# Reading a nanobody's interface with a MEDS domain protein

The target is a MEDS domain-containing protein, and the sequence used here may be just one domain of it. The site combines helical surface, neighboring loops and a short N-terminal strand. The binder is a 122-residue nanobody, with three binding loops called CDR1, CDR2 and CDR3.

Target sequence: MNSTAEPIPFGRSMLREHRHVCAFFSSAVEEYDALLPFICDGINCGQRAYHVLPSQHREDHLNWLRNAGVDVEKTMKSRQLEVALPEDTYLKTGRFDKDAMLVLIRDALKAGAGLGFPLTRMIAHAEMAVDDWKSGIEWAEYEMRLNSVLPNYDDPVICTFDVNLLTAPHAVDILRTHPMVIIGGVLIENSFFTSPQDFIREVRSRTGPSQSYRA

Starting nanobody: QVQLVESGGGLVQPGGSLRLSCAASGFTGEIERMGWYRQAPGKQRELVARFTATGNIRYADSVKGRFTISGDNAKNTVYLQMNSLKPEDTAVYYCNARAESDDPGEEPEEYWGQGTQVTVSS

Folding the sequences together gives this model.
């Protein structure tokens, strides 16, 4: 059996060793134009699709998949396709919970392997945690932890962000915490990626009295 | 105390086979990845083969089709079956494991065995 991890196509690009991606979109049309080929390719080659998105977007998301030719009823029944809600997972307490999100990721990957799928393609809408970025520490710890864990797996994780819900400082911090980026539907290696340890040290220095740059 | 103990190295002629074993003990965190690296004289340590907790397997291009990695969860053991050995496979082979740290914000814990010598020569 050949289960060697192969590069994963995305548009005219490839996901190779680095498979933790931030994706910036300004509309649903832009998002699904970019992601539907990736999602459909995974499903059609027998891989699992695990998607985390807010409840108000769930039906529209499923309709985008149906219109692209995905048999949503069959794939959800077999658990090849699964849709999870932030409020049932990492926002269960009303605040971003980094430990719950890490558990979610590991549980989703284990469940896929336990069901016999050779790979899980995870897509998570992550803008829901924007309010929890006010301190910056907890999500910076999450991103550091995730960047330390995901290289141990072949499963890709795409974190999507609606740019209309971000401040520019948040968008820069998101860009600096992901080794791969999608902008304008184009996947590239992200030259702005900062080592997780350096990044969290920087974030911690922002909260000290002498380190505020807007004082 | 985490330990990784390799065995099965030795001297073999070209075209021969060896089976390396690595017994793992003492882990308190979940093991996310296990595998084999090798380091030949004057070269950097390189990945040979590894598997993840989700069952994904990766091989270096230079060993694909000749080496097979496998595990025995009941014995906490990982194996490397090396067939059709070539002189360029000569190296010290190290068992490696990565496990999630119990401490928030810490790097994954990485563990190495002591290494076992594999020599392929006439």

All structures and outcomes here are computed, and none has been checked by experiment. Numbering runs sequentially along each chain, without an antibody scheme. Each trial makes replacements in the parent sequence, the best design up to that point.

## CDR1 and the base of CDR3

The first trial pairs E30Y with R33S, removing two charges from CDR1. The starting nanobody has no reliable docked position, so neither old residue has known partners. The pair gives a worse predicted binder. It also fails to dock convincingly, leaving no contacts to explain the drop.

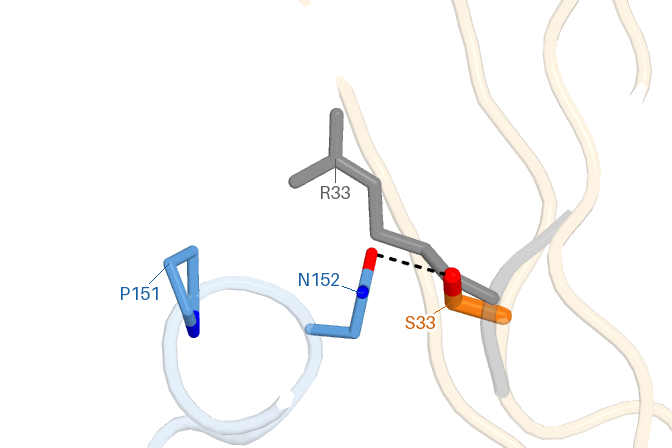
R33S near target Pro151 and Asn152, with the old side chain gray, the new one orange and target residues blue. These views use one predicted model apiece and draw its polar contacts as dashes; the text follows the consensus of the predictions, so the two can differ.

Next comes A99T, at a CDR3 alanine whose surroundings are equally uncertain. Against the target, it makes for a far better predicted binder and is carried forward. A credible complex appears, yet Thr99 only grazes target Asn152. The benefit may be indirect, perhaps through the shape of the loop.

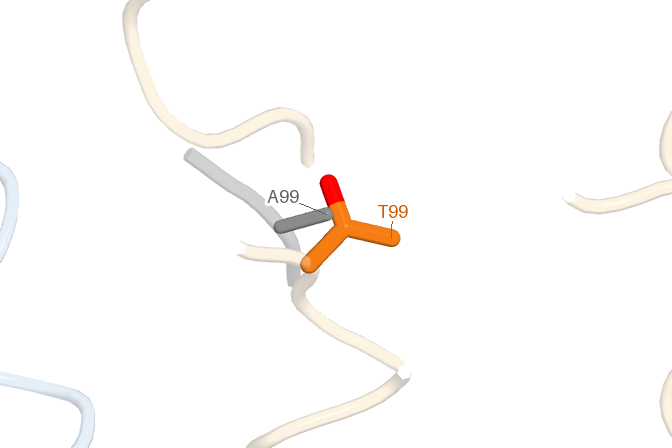
A99T, with no target residue close enough to draw.

T99V exchanges that lightly touching threonine for a similar shape without the hydroxyl. Against the parent sequence, it loses heavily on predicted affinity. The docking becomes unreliable again. Since alanine and valine both fare poorly, the hydroxyl probably matters, though the target contacts do not show how.

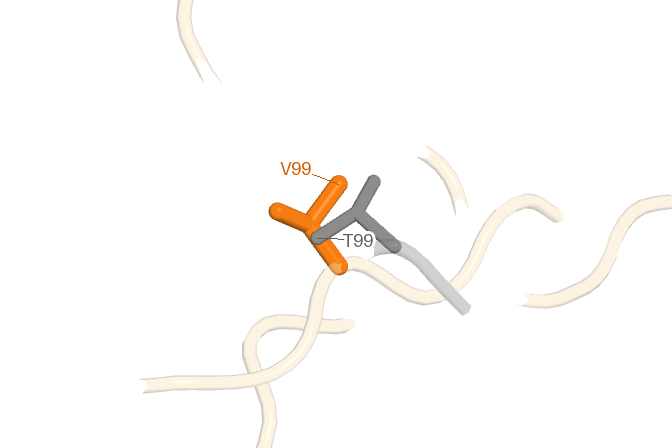
T99V, with no target residue near enough to appear.

## CDR2, with a look at the tip of CDR3

T52P and T54Y arrive together. Binder Thr52 rests against target Asn152 and Tyr153, and Thr54 against Ala113 and Tyr153. Here's the takeaway: predicted binding deteriorates sharply. No dependable complex remains. Proline could distort the loop or tyrosine could crowd it, but the trial cannot separate the two.

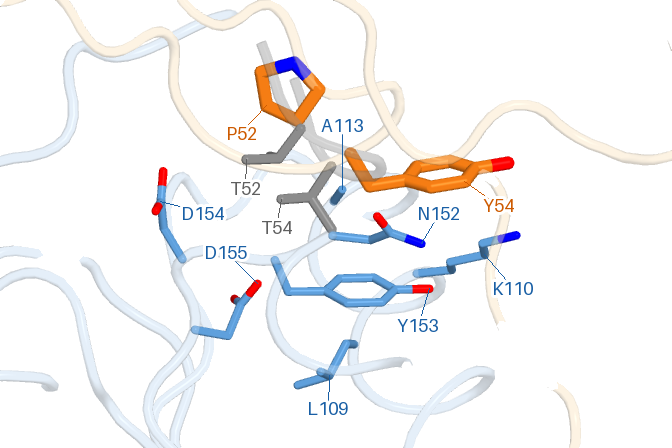
T52P and T54Y laid onto the earlier design's pose, near target Ala113, Asn152 and Tyr153.

The next pair is N56K and G105Q. Binder Asn56 hydrogen-bonds to target Ser3 and the Pro118 backbone and lies against Asp154, while the Gly105 backbone bonds to target Arg145. The result: a worse predicted binder. Lys56 merely brushes target Phe117, and Gln105 hardly reaches Arg145. Binder Arg58 gains contact with Asp154, but Thr52 loses its packing and Ile57 its backbone bond to Ser3. Either longer side chain might be unsettling the fit.

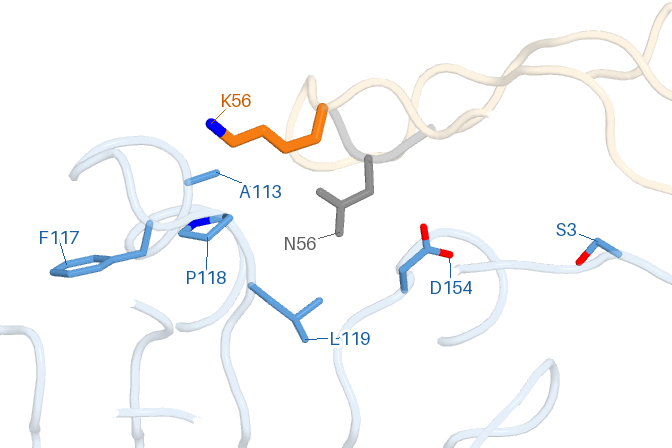
N56K among target Ser3, Phe117, Pro118 and Asp154.

A53I enlarges a binder alanine that sits against target Tyr153 and shares a backbone hydrogen bond with Asn152. It makes for a far worse predicted binder. The variant has no trustworthy placement, suggesting that a bulky, branched side chain cannot fit where the backbones come so close.

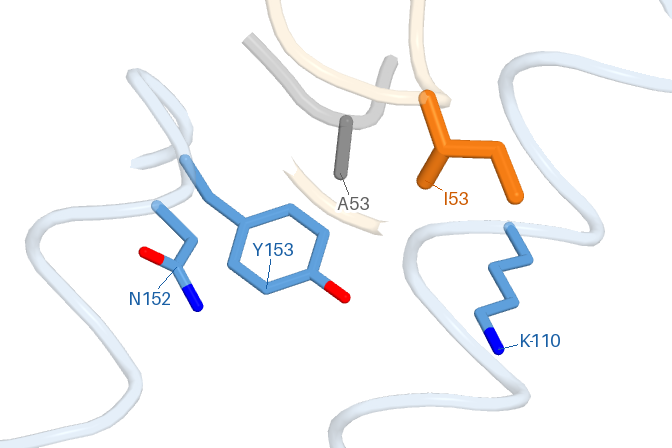
A53I beside target Lys110, Asn152 and Tyr153.

N56S and G105S revisit the asparagine that touches target Ser3, Pro118 and Asp154, and the glycine bonded to Arg145. This variant wins on predicted affinity and becomes the parent sequence. Ser56 hydrogen-bonds to Asp154, Ser105 keeps the backbone bond to Arg145, and binder Gly55 gains a backbone bond to Ser3. Short polar side chains seem to suit this arrangement, though neither serine can take the credit alone.

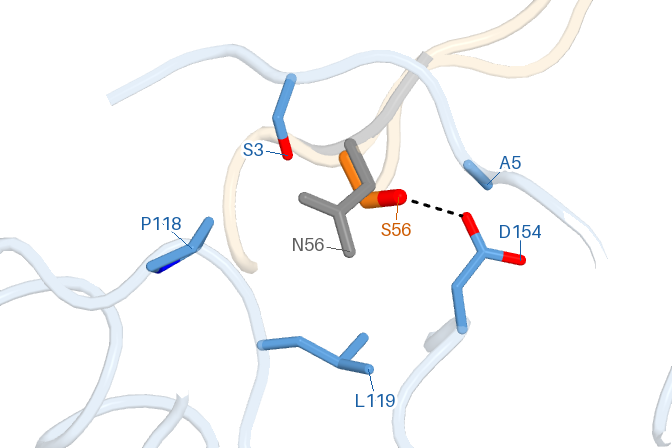
N56S with target Ser3, Pro118 and Asp154.

## Along the target's N-terminal strand

I57D puts a charge where binder Ile57 leans on target Asn2 and forms backbone hydrogen bonds with Ser3 and Ala5. The takeaway is that predicted binding deteriorates. Asp57 keeps the backbone bonds but loses the Asn2 contact, probably because a short, charged side chain covers that surface poorly.

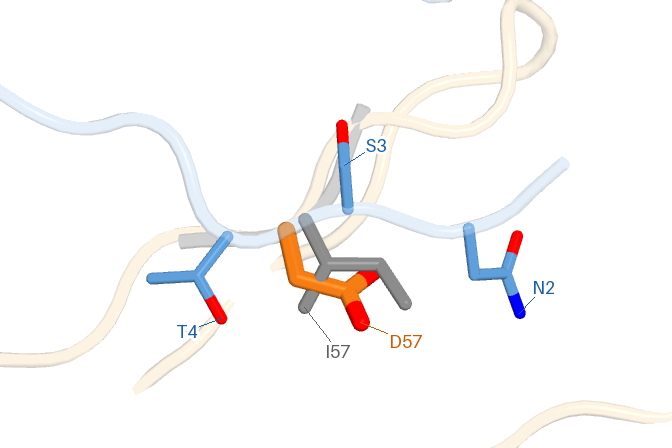
I57D next to target Asn2, Ser3 and Thr4.

I57F offers an aromatic ring in place of the same isoleucine against Asn2. The outcome: essentially no change in predicted binding, so isoleucine stays. Phe57 preserves the backbone bonds and contacts both Asn2 and Ser3. The position appears to accept nonpolar bulk without rewarding more of it.

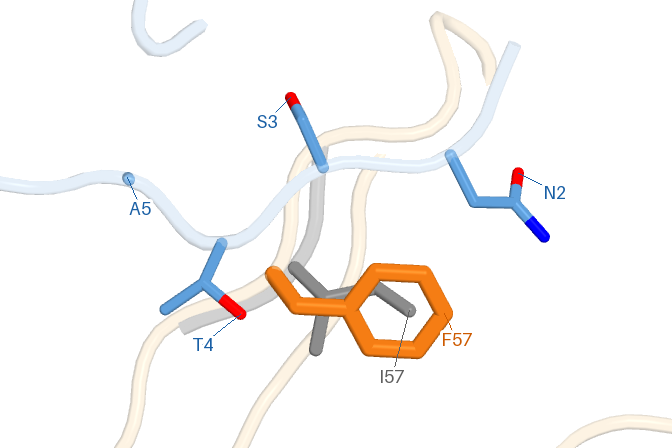
I57F alongside target residues Asn2 through Ala5.

## CDR3 and the helical surface

E100G removes a binder side chain that hydrogen-bonds to target Asn152 and Tyr153 and nestles against the tyrosine. It makes for a better predicted binder and is kept. Gly100 only skims target Arg106 and Asn152, but its neighbors do more. Binder Glu32 gains a salt bridge to Arg106 and a hydrogen bond to Asn152, and the Thr99 backbone also bonds to Asn152, although Gly55 lets go of Ser3. The old glutamate may have been blocking a better arrangement, despite its own contacts.

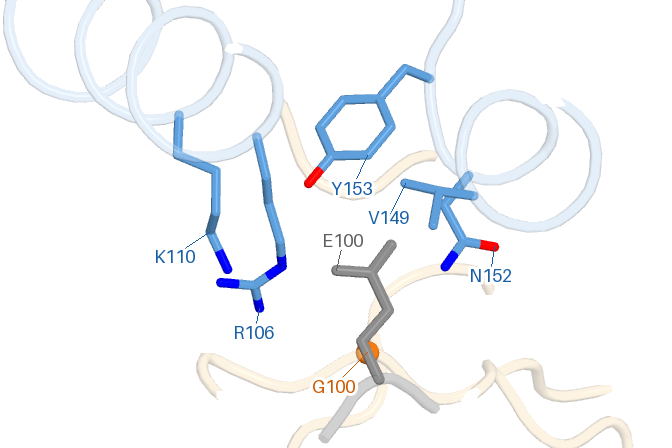
E100G near target Arg106, Asn152 and Tyr153.

P104M replaces a binder proline seated against target Asp99, Leu102 and Val103, with its backbone bonded to Arg145. Against the parent sequence, the variant loses on predicted affinity. Met104 keeps all but the Asp99 contact and adds Arg106 and Val149. A few hydrogen bonds appear elsewhere, but binder Thr52 and Ala53 lose touch with Tyr153, and Ala53 loses its backbone bond to Asn152. Proline's rigidity may help both loops sit properly at once.

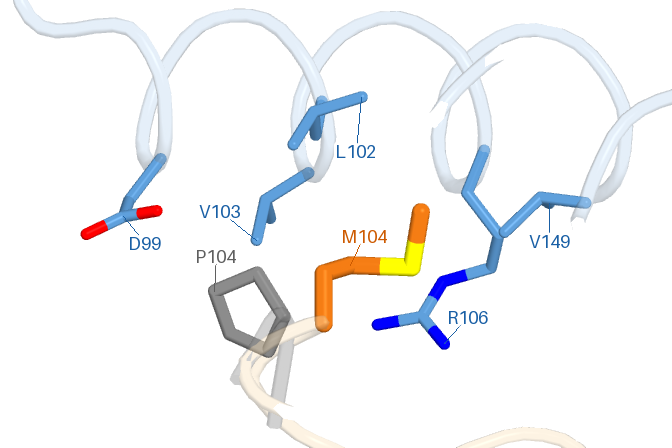
P104M against target Asp99, Leu102, Val103, Arg106 and Val149.

## Behind CDR1

M34A shortens a binder methionine that makes no lasting contact with the target. Here, predicted binding deteriorates. Ala34 does not engage the target either. Binder Glu32 gains a hydrogen bond to Tyr153, but Ala53 loses its hold on Asn152 and Tyr153. This position typically points into a nanobody's core, so methionine probably supports the loops from beneath.

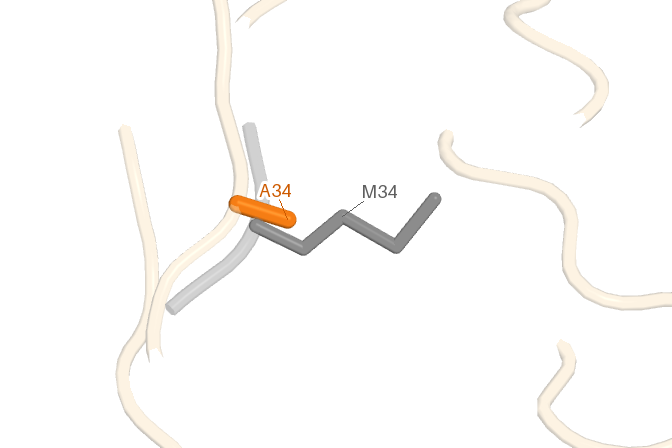
M34A, with no target residue within drawing distance.

## CDR2 and the flank of CDR3

I57L comes paired with E106V. Binder Ile57 lies along target Asn2, Ser3 and Ala5, while Glu106 has no consistent partner. The result: about the same predicted binding, and the parent sequence stands. Leu57 retains the backbone bonds and touches Asn2 and Ser3, while Val106 just grazes target Arg145. Little changes at the interface, which fits the tie.

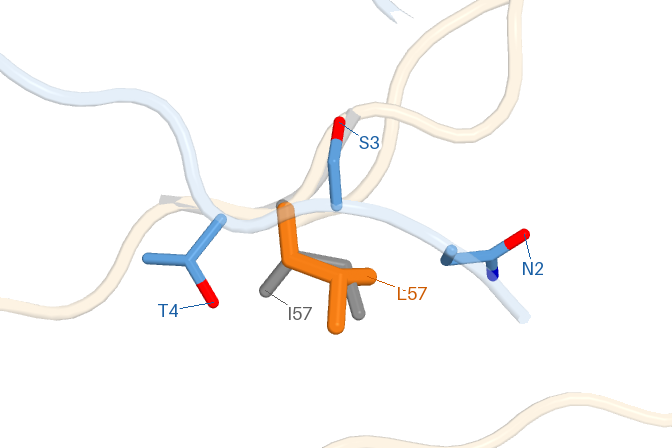
I57L by target Asn2, Ser3 and Thr4.

R50Q neutralizes a binder arginine that forms a salt bridge with target Asp154. It makes for a far worse predicted binder. Gln50 finds no stable partner, Thr52 slips off Asn152 and Tyr153, and Ser56 no longer presses against Asp154. New contacts from binder Ala53 and Arg58 do not make up for this. The salt bridge likely anchors CDR2, and glutamine has neither the charge nor the reach to do so.

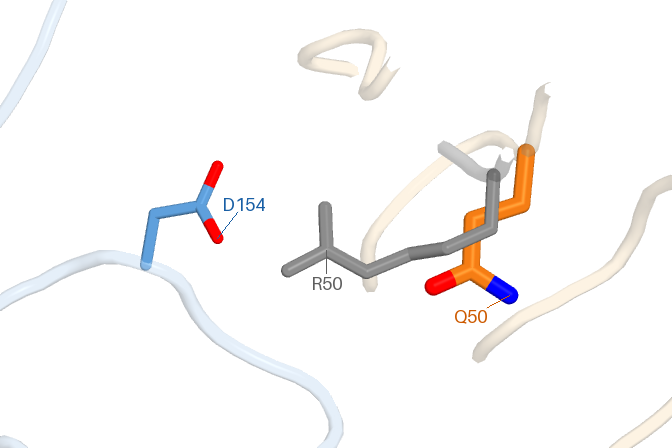
R50Q and target Asp154.

I57L on its own changes only the branching of the side chain resting on target Asn2. The variant roughly ties on predicted affinity and is not adopted. Leu57 reproduces isoleucine's contacts, and the backbone of binder Glu106 picks up a bond to Arg145. As with phenylalanine, exact nonpolar shape seems to matter little here.

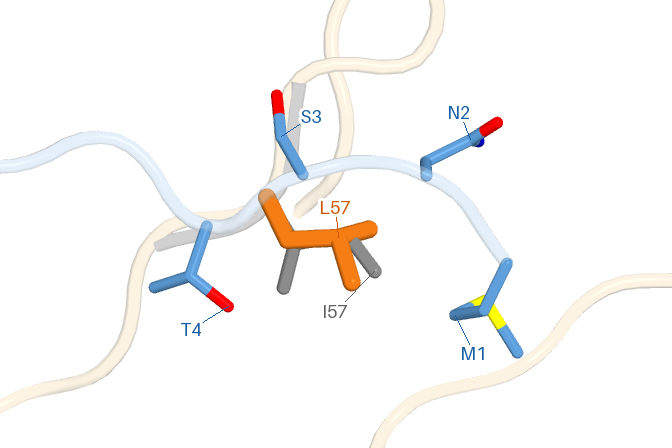
I57L beside target residues Met1 through Thr4.

## What this target wants

The best design carries N56S, A99T, E100G and G105S. It is predicted to bind far better than the start, with a confidently modelled interface.

Final nanobody: QVQLVESGGGLVQPGGSLRLSCAASGFTGEIERMGWYRQAPGKQRELVARFTATGSIRYADSVKGRFTISGDNAKNTVYLQMNSLKPEDTAVYYCNARTGSDDPSEEPEEYWGQGTQVTVSS

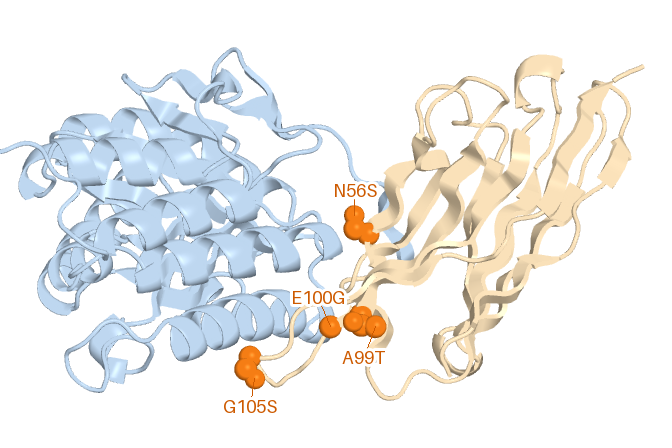
The final complex, with the target pale blue, the binder pale orange and side chains that differ from the start as orange spheres.

The predictions favor a close fit around target Asn152, Tyr153 and Asp154. Binder Arg50 supplies the positive charge Asp154 appears to need, joined by Arg58 and the Ser56 hydroxyl. Compact Thr52, Ala53 and Thr54 fit against Tyr153, while Arg33 and Arg98 bond to the nearby target backbone.

The target's basic helical surface pairs with acidic side chains in the model. Binder Glu30 and Glu32 meet Arg106 and Lys110, Asp102 meets Arg106, and Glu107 meets Arg145, though none was tested alone. CDR3 does best with threonine at 99, glycine at 100 and proline at 104. Binder position 57 pairs its backbone with the target's N-terminal stretch and accepts isoleucine, leucine or phenylalanine.

The predictions argue against neutralizing binder Arg50, enlarging Ala53, removing the Thr99 hydroxyl, placing aspartate at 57 or trimming Met34. They also favor protecting the contacts around target Asn152 and Tyr153, since extra contacts elsewhere do not compensate when CDR2 loses its grip there.